Engineer: The target is an Actinomycetota protein of the pyridoxamine 5'-phosphate oxidase family. Its sequence, possibly a single domain, is MTDTGAMAERVLGAITYMVLATADADGTPWATPVWFAREGDDFYWVSRPGAQHSRNIAERPDVSLVVFDSTVAVGSASSFYARARAGLVPDGELAGGVAVFAAECDRQGIGAWTVDDVTGDAELRLYRASITAAWVLAEDGGPDRRLDVPWPAT

The starting design, a 66-residue minibinder, is MERLSESDRSRELAQAALDLFKAEVRDNGASDREERREIFQRLREEFKDSPRALAMLHQYWIALTN

Predicted complex (target, then binder):
Amino acid sequence: MTDTGAMAERVLGAITYMVLATADADGTPWATPVWFAREGDDFYWVSRPGAQHSRNIAERPDVSLVVFDSTVAVGSASSFYARARAGLVPDGELAGGVAVFAAECDRQGIGAWTVDDVTGDAELRLYRASITAAWVLAEDGGPDRRLDVPWPAT
Amino acid sequence: MERLSESDRSRELAQAALDLFKAEVRDNGASDREERREIFQRLREEFKDSPRALAMLHQYWIALTN
């Protein structure tokens, strides 16, 4: 019995960057690695609102993302894929989102972010992608297949 | 007798490094990437003995310029 939720948790717990795929109003794709933290359905990162991926999200909030370990040997691939809806974290939710992001940064040996770093006169903002569908790469040695991860993951 | 742990001191230093970078960018009106890069590079040298402060400065720099 394949436990795709456990497969997803293993990749998501081991890797700190995701590749965020966005598109502009014309549908031109843009891919950006961002350092992320997560809790449940929500994936957080910090960016400038003026960054290309941030402008894309403002225009087209439907995005996708991939988390994978690029250091493994051929045949040992481990990947998480998701579709999500992305946007700025609203002011009333900033404290909770920053807590998630800062805890992961601290755990990884980086400094702790605060609400003041992402609000008011700050140049950066906290962004969130909320997963709407998720998959993991099959690990059975066969052809590459994306296995559904029941959503929300348990 | 209470003392700050090495870990707590390291976290405080990382916060100080970030706060200083932000203050210098704001106070100097540094809007152009070269001015910001000069501030970033100087602070990397100032905090070169603190891995956590360097990591914080780098993470912030990447987010600021990405």

What is the site like?

Analyst: It combines aromatic and aliphatic side chains, acidic residues and a loop running from target Gly109 to Thr114. The binder faces it mainly with helices 1 and 3. All structures here are computed, and every verdict on binding is a prediction drawn from a modeled interface.

Engineer: What does the first round, A63T in helix 3, do?

Analyst: It is predicted to weaken binding greatly. Binder Ala63 rests against target Val46 and Leu124, and with threonine the binder has no reliable placement. A branched, polar side chain may fit that greasy spot poorly.

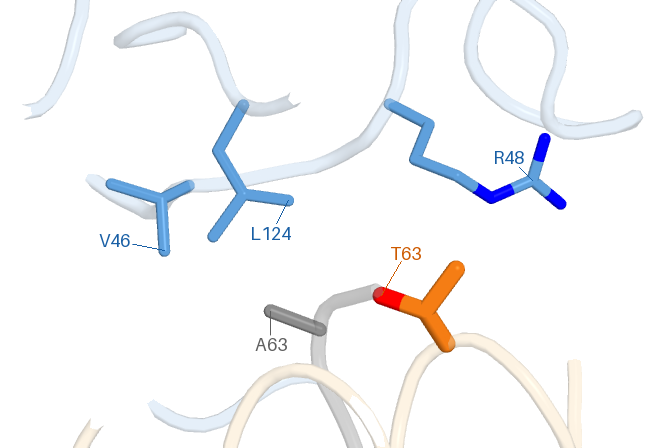
A63T is shown beside target Val46, Arg48 and Leu124, with the old side chain gray, the new one orange and target residues blue. Dashes in these pictures mark polar contacts in a single prediction; some don't hold up in repeat predictions, and the text doesn't count them.

Engineer: And L18N/R36K, in helices 1 and 2?

Analyst: The predicted effect is strongly negative. Binder Lys36 keeps the arginine's salt bridge to target Glu123, and position 18 only grazes the target either way. Elsewhere, binder Arg52 loses its hydrogen bonds to the target backbone, but neither change can be singled out as the cause.

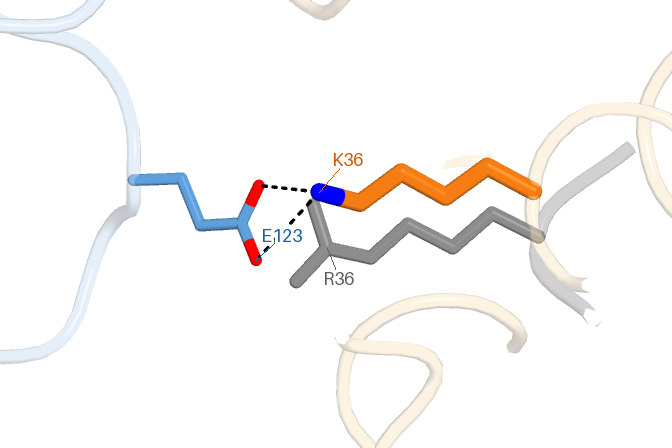
R36K is shown with target Glu123.

Engineer: What about R52M, in helix 3?

Analyst: That is computed to be highly unfavorable. Binder Arg52 forms a salt bridge with target Asp106 and hydrogen bonds to the backbone of Asp106 and Ile110. Methionine still lies against target Gly109 and Ile110, but it can supply none of those polar links, which probably explains the loss.

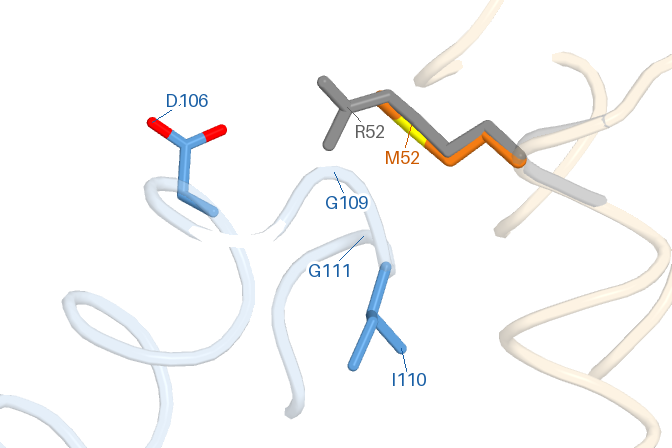
R52M is shown with target Asp106, Gly109, Ile110 and Gly111.

Engineer: Suppose both R52M/Q59F go into helix 3?

Analyst: The pair is predicted to weaken binding, though less than R52M alone. The arginine's polar links are again missing. Binder Phe59 gives up glutamine's hydrogen bond to target Trp113 but extends to Trp35, Phe101 and Cys105, and that added burial may compensate in part.

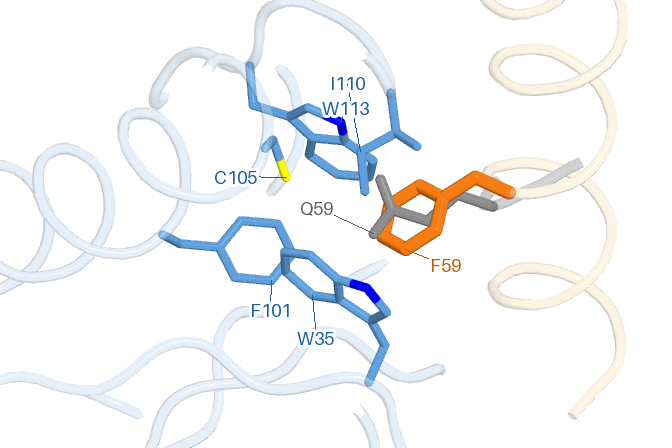
Q59F is shown with target Trp35, Phe101, Cys105, Ile110 and Trp113.

Engineer: How does R11H, in helix 1, fare?

Analyst: It is expected to be a much weaker binder. Binder Arg11 makes a salt bridge with target Asp106, while the histidine variant finds no dependable pose. Being shorter and mostly neutral, histidine is probably a poor partner for that acid.

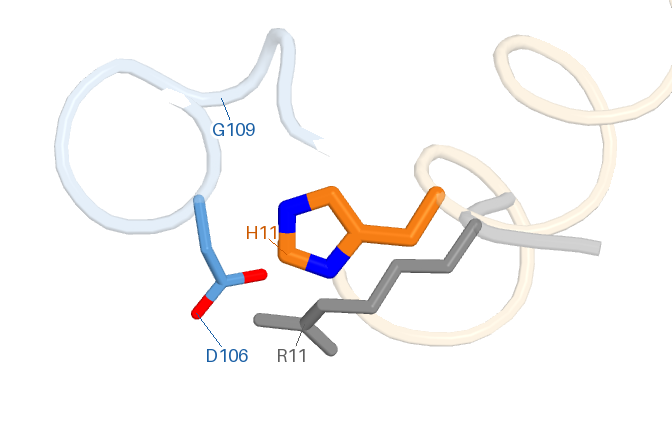
R11H is shown with target Asp106 and Gly109.

Engineer: And R11K/Y60L, in helices 1 and 3?

Analyst: This is predicted to destabilize the complex severely, leaving its arrangement uncertain. Lysine retains a positive charge, whereas leucine removes the ring that binder Tyr60 lays against target Trp113 and Leu124. The ring is a plausible suspect, but this round cannot separate the changes.

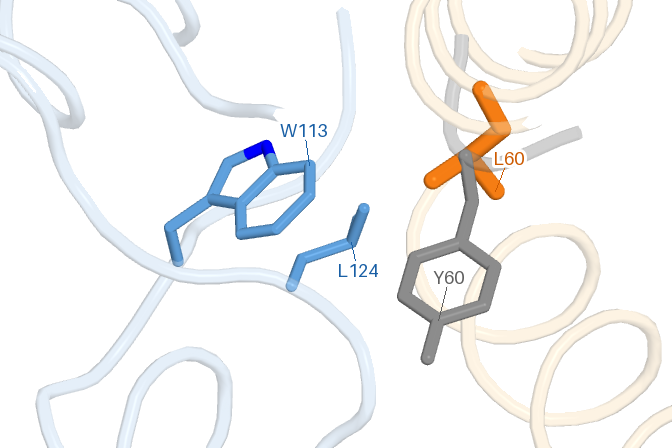
Y60L is shown with target Trp113 and Leu124.

Engineer: What happens with M56Q, in helix 3?

Analyst: It is predicted to strengthen binding, and becomes the parent sequence. Like methionine, binder Gln56 touches target Ile110 and Gly111, but it also hydrogen bonds to the Gly111 backbone. An amide seems well suited to this exposed loop backbone. Helix 1 also gains contact with the loop, although binder Arg52 loses its polar links.

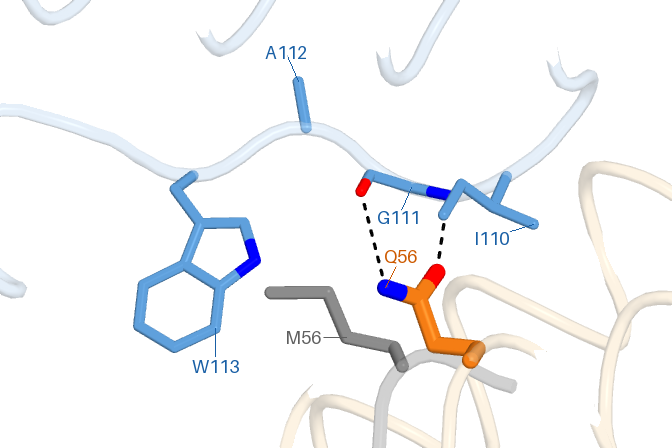
M56Q is shown with target Ile110, Gly111, Ala112 and Trp113.

Engineer: What does R11K do alone on that parent sequence?

Analyst: The predicted effect is essentially neutral, so it is not kept. Binder Lys11 preserves the salt bridge to target Asp106 and adds contact with Ile110. Either long, positive side chain appears to serve, which casts more suspicion on Y60L in the earlier pair.

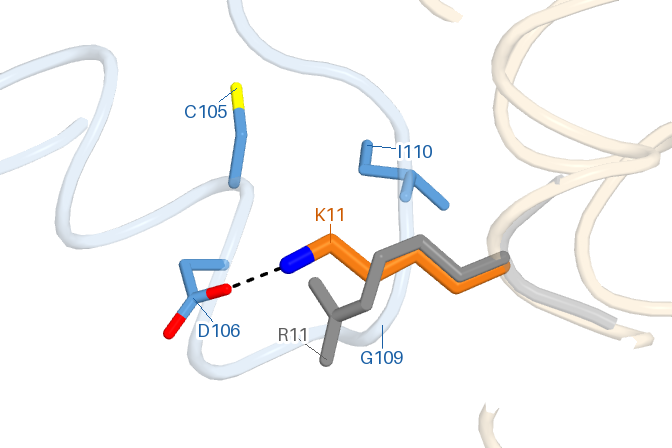
R11K is shown with target Cys105, Asp106, Gly109 and Ile110.

Engineer: And N66D, at the binder's tail?

Analyst: Predicted binding is about unchanged, and the parent sequence stays. Binder Asn66 hydrogen bonds to target Thr32 and the Pro33 backbone, while aspartate instead forms a salt bridge with target Arg48. Binder Arg36 loses its bridge to target Glu123 and ends up near Arg48, a like charge, so gains and losses may cancel.

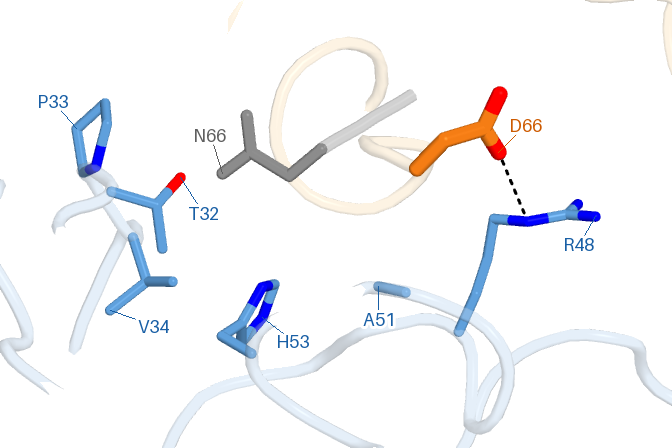
N66D is shown with target Thr32, Pro33, Val34, Arg48, Ala51 and His53.

Engineer: How about R11K/A14I/Q15N/A63E, across helices 1 and 3?

Analyst: The set is computed to be very unfavorable, and no trustworthy pose emerges. Binder Ala14 and Gln15 had rested on target Ile110 and Gly111, and binder Ala63 on target Val46. Burying glutamate in that nonpolar spot could be costly, though the helix 1 changes may contribute too.

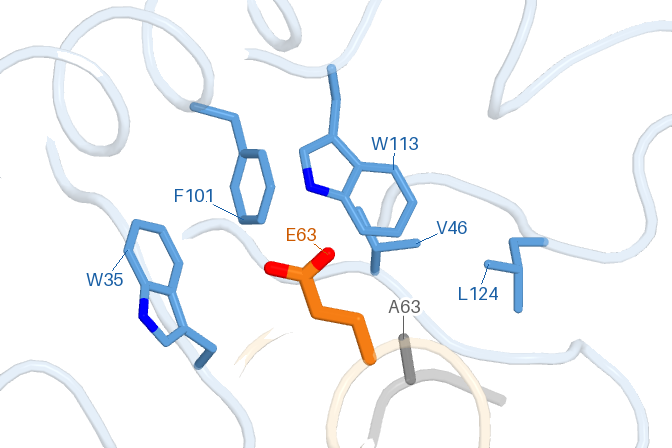
A63E, with the variant laid onto the earlier design's pose, is shown with target Trp35, Val46, Phe101, Trp113 and Leu124.

Engineer: What does Q59F do by itself?

Analyst: It is predicted to weaken binding sharply. The ring reaches target Phe101 and Ile110, but the hydrogen bond to Trp113 goes, and binder Arg11 and Ala14 lose touch with the target loop. Its bulk may shift the binder. Since it softened the loss from R52M, its effect seems to depend on its neighbors.

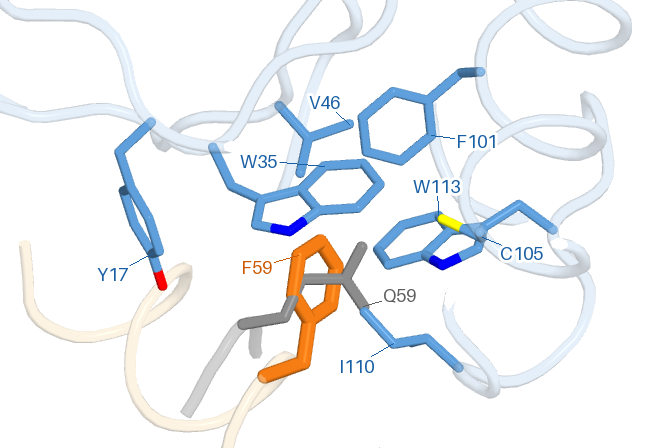
Q59F is shown with target Tyr17, Trp35, Val46, Phe101, Cys105, Ile110 and Trp113.

Engineer: And R52Q/Q56M, both in helix 3?

Analyst: The predicted effect is heavily negative. Binder Met56 cannot make glutamine's hydrogen bond to the target Gly111 backbone. Binder Gln52 touches target Gly109 and Ile110 just as arginine does in this parent sequence, so the contacts show no loss there, although a positive charge is removed.

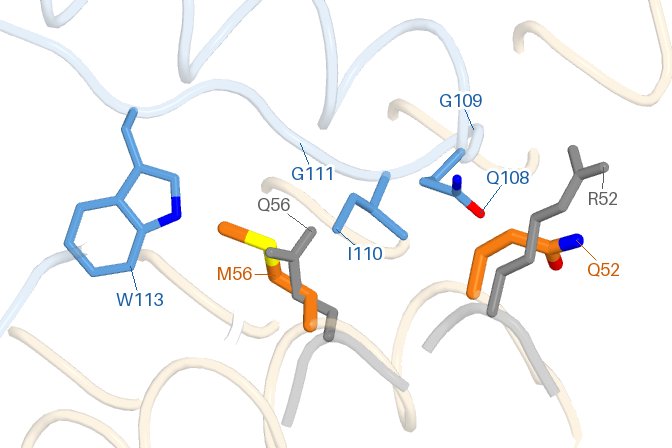
Q56M and R52Q are shown with target Gln108, Gly109, Ile110, Gly111 and Trp113.

Engineer: What comes of Q15R/K22R/A55N/Q59L, in helices 1 and 3?

Analyst: Together they are predicted to stabilize the complex, and all are carried forward. Binder Arg15 adds a salt bridge to target Asp117 and a hydrogen bond to the Ala112 backbone. Binder Arg22 keeps lysine's bridge to Asp117 and also bonds to the Asp116 backbone. Binder Asn55, where alanine had no lasting contact, bonds to the target Gly109 backbone.

Binder Leu59 trades a hydrogen bond for nonpolar contact spanning target Trp35, Phe101, Ile110 and Trp113, perhaps fitting more easily than phenylalanine. Binder Arg52 also regains its polar links. The credit belongs to the group.

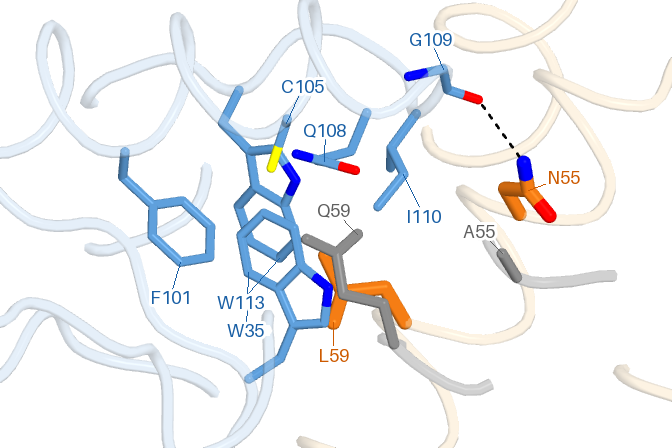
Q59L and A55N are shown with target Trp35, Phe101, Cys105, Gln108, Gly109, Ile110 and Trp113.

Engineer: What about R15Q/Q56M, restoring two starting residues?

Analyst: That is expected to be a weaker binder. Binder Gln15 only brushes target Ala112 and Asp117, losing arginine's hydrogen bond and salt bridge. Binder Met56 stays against the loop but forfeits hydrogen bonds to target Gly111, Ala112 and Trp113. Either loss could matter.

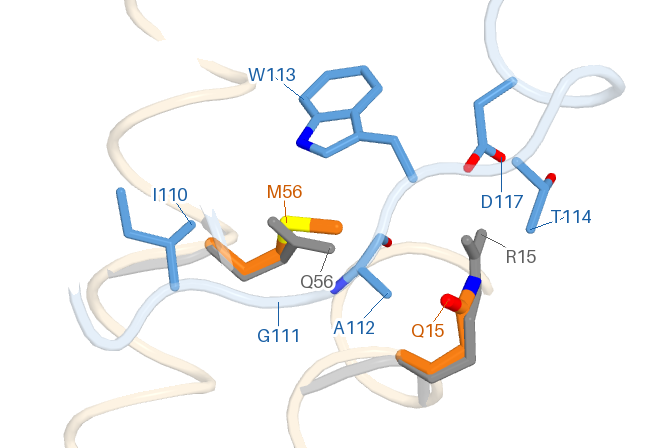
Q56M and R15Q are shown with target Ile110, Gly111, Ala112, Trp113, Thr114 and Asp117.

Engineer: And R36Y/I62F, in helices 2 and 3?

Analyst: The pair is computed to be favorable, and joins the parent sequence. Binder Ile62 hardly reached target Tyr17, whereas phenylalanine settles against Tyr17, Pro33 and Val34. Binder Tyr36 gives up the salt bridge to target Glu123, while binder Leu18, Arg22 and Val25 gain contacts. The ring at 62 is a plausible source of the gain, but it is not tested alone.

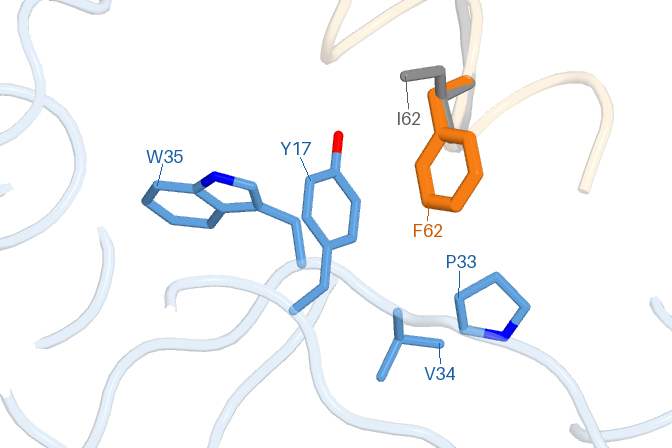
I62F is shown with target Tyr17, Pro33, Val34 and Trp35.

Engineer: How does R15I/N55M, in helices 1 and 3, turn out?

Analyst: It is predicted to destabilize the complex substantially. Binder Ile15 and Met55 still touch target Ala112 and Ile110, respectively, but the Asp117 salt bridge and the backbone bonds to Ala112 and Gly109 disappear. Binder Arg52 loses its backbone bonds too. Nonpolar contact seems a poor substitute here.

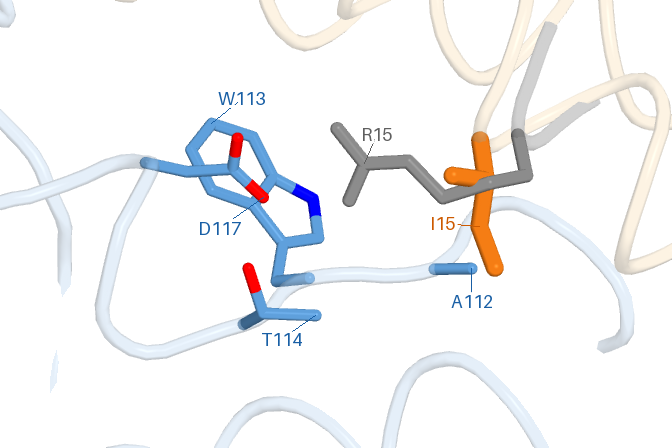
R15I is shown with target Ala112, Trp113, Thr114 and Asp117.

Engineer: And R52Y/Y60K/F62L/L64K, all in helix 3?

Analyst: A far weaker binder is expected, with no credible docked arrangement. The changes remove the arginine paired with target Asp106 and the ring against target Tyr17, and put lysines where binder Tyr60 and Leu64 covered target Leu124. Any of these could hurt.

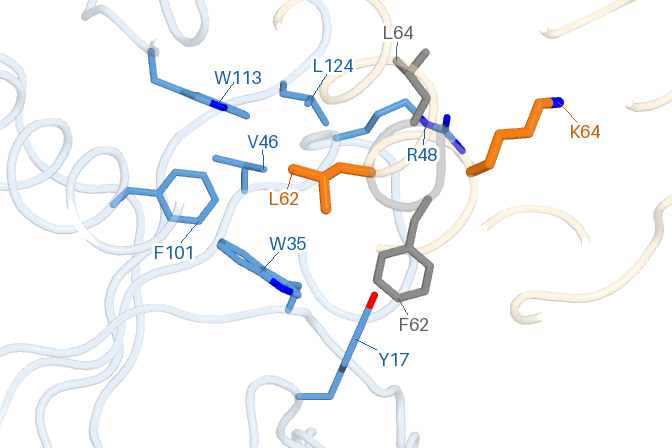
F62L and L64K are shown with target Tyr17, Trp35, Val46, Arg48, Phe101, Trp113 and Leu124.

Engineer: What about R52A/N55A/L64I/N66L, in helix 3 and the tail?

Analyst: The predicted effect is steeply negative. The alanines lose the polar links to target Asp106, Gly109 and Ile110, and binder Leu66 loses those to target Thr32 and Pro33. Binder Ile64 and Leu66 add contact with target Arg48 and His53, apparently too little to compensate.

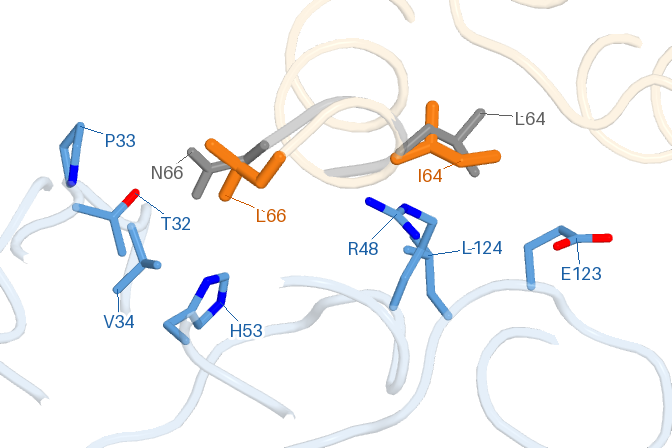
N66L and L64I are shown with target Thr32, Pro33, Val34, Arg48, His53, Glu123 and Leu124.

Engineer: Which design is best overall?

Analyst: The one carrying Q15R/K22R/R36Y/A55N/M56Q/Q59L/I62F. It is predicted to bind far more strongly than the start, with a confidently modeled interface. Its sequence is MERLSESDRSRELARAALDLFRAEVRDNGASDREEYREIFQRLREEFKDSPRALNQLHLYWFALTN

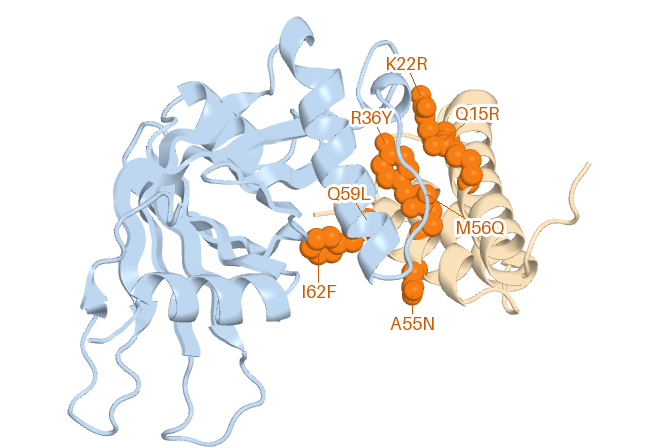
The final complex is shown with the target pale blue, the binder pale orange and side chains that differ from the start as orange spheres.

Engineer: So what does this target want from a binder?

Analyst: The predictions favor long, positive side chains facing its acids: binder Arg52 and arginine or lysine at 11 for target Asp106, and binder Arg15 and Arg22 for target Asp117. They favor amides at binder positions 55 and 56 that hydrogen bond to the target's loop backbone from Gly109 to Ala112.

Further along helix 3, they favor fitted hydrophobic residues: binder Leu59 among the target's aromatics, Tyr60 and Leu64 over target Leu124, a small Ala63 by target Val46, and Phe62 against target Tyr17. Many of these preferences rest on grouped changes. The predictions argue against histidine at binder position 11, larger polar residues at 63, phenylalanine alone at 59, and replacing the polar side chains at 15, 52, 55 and 56 with nonpolar ones.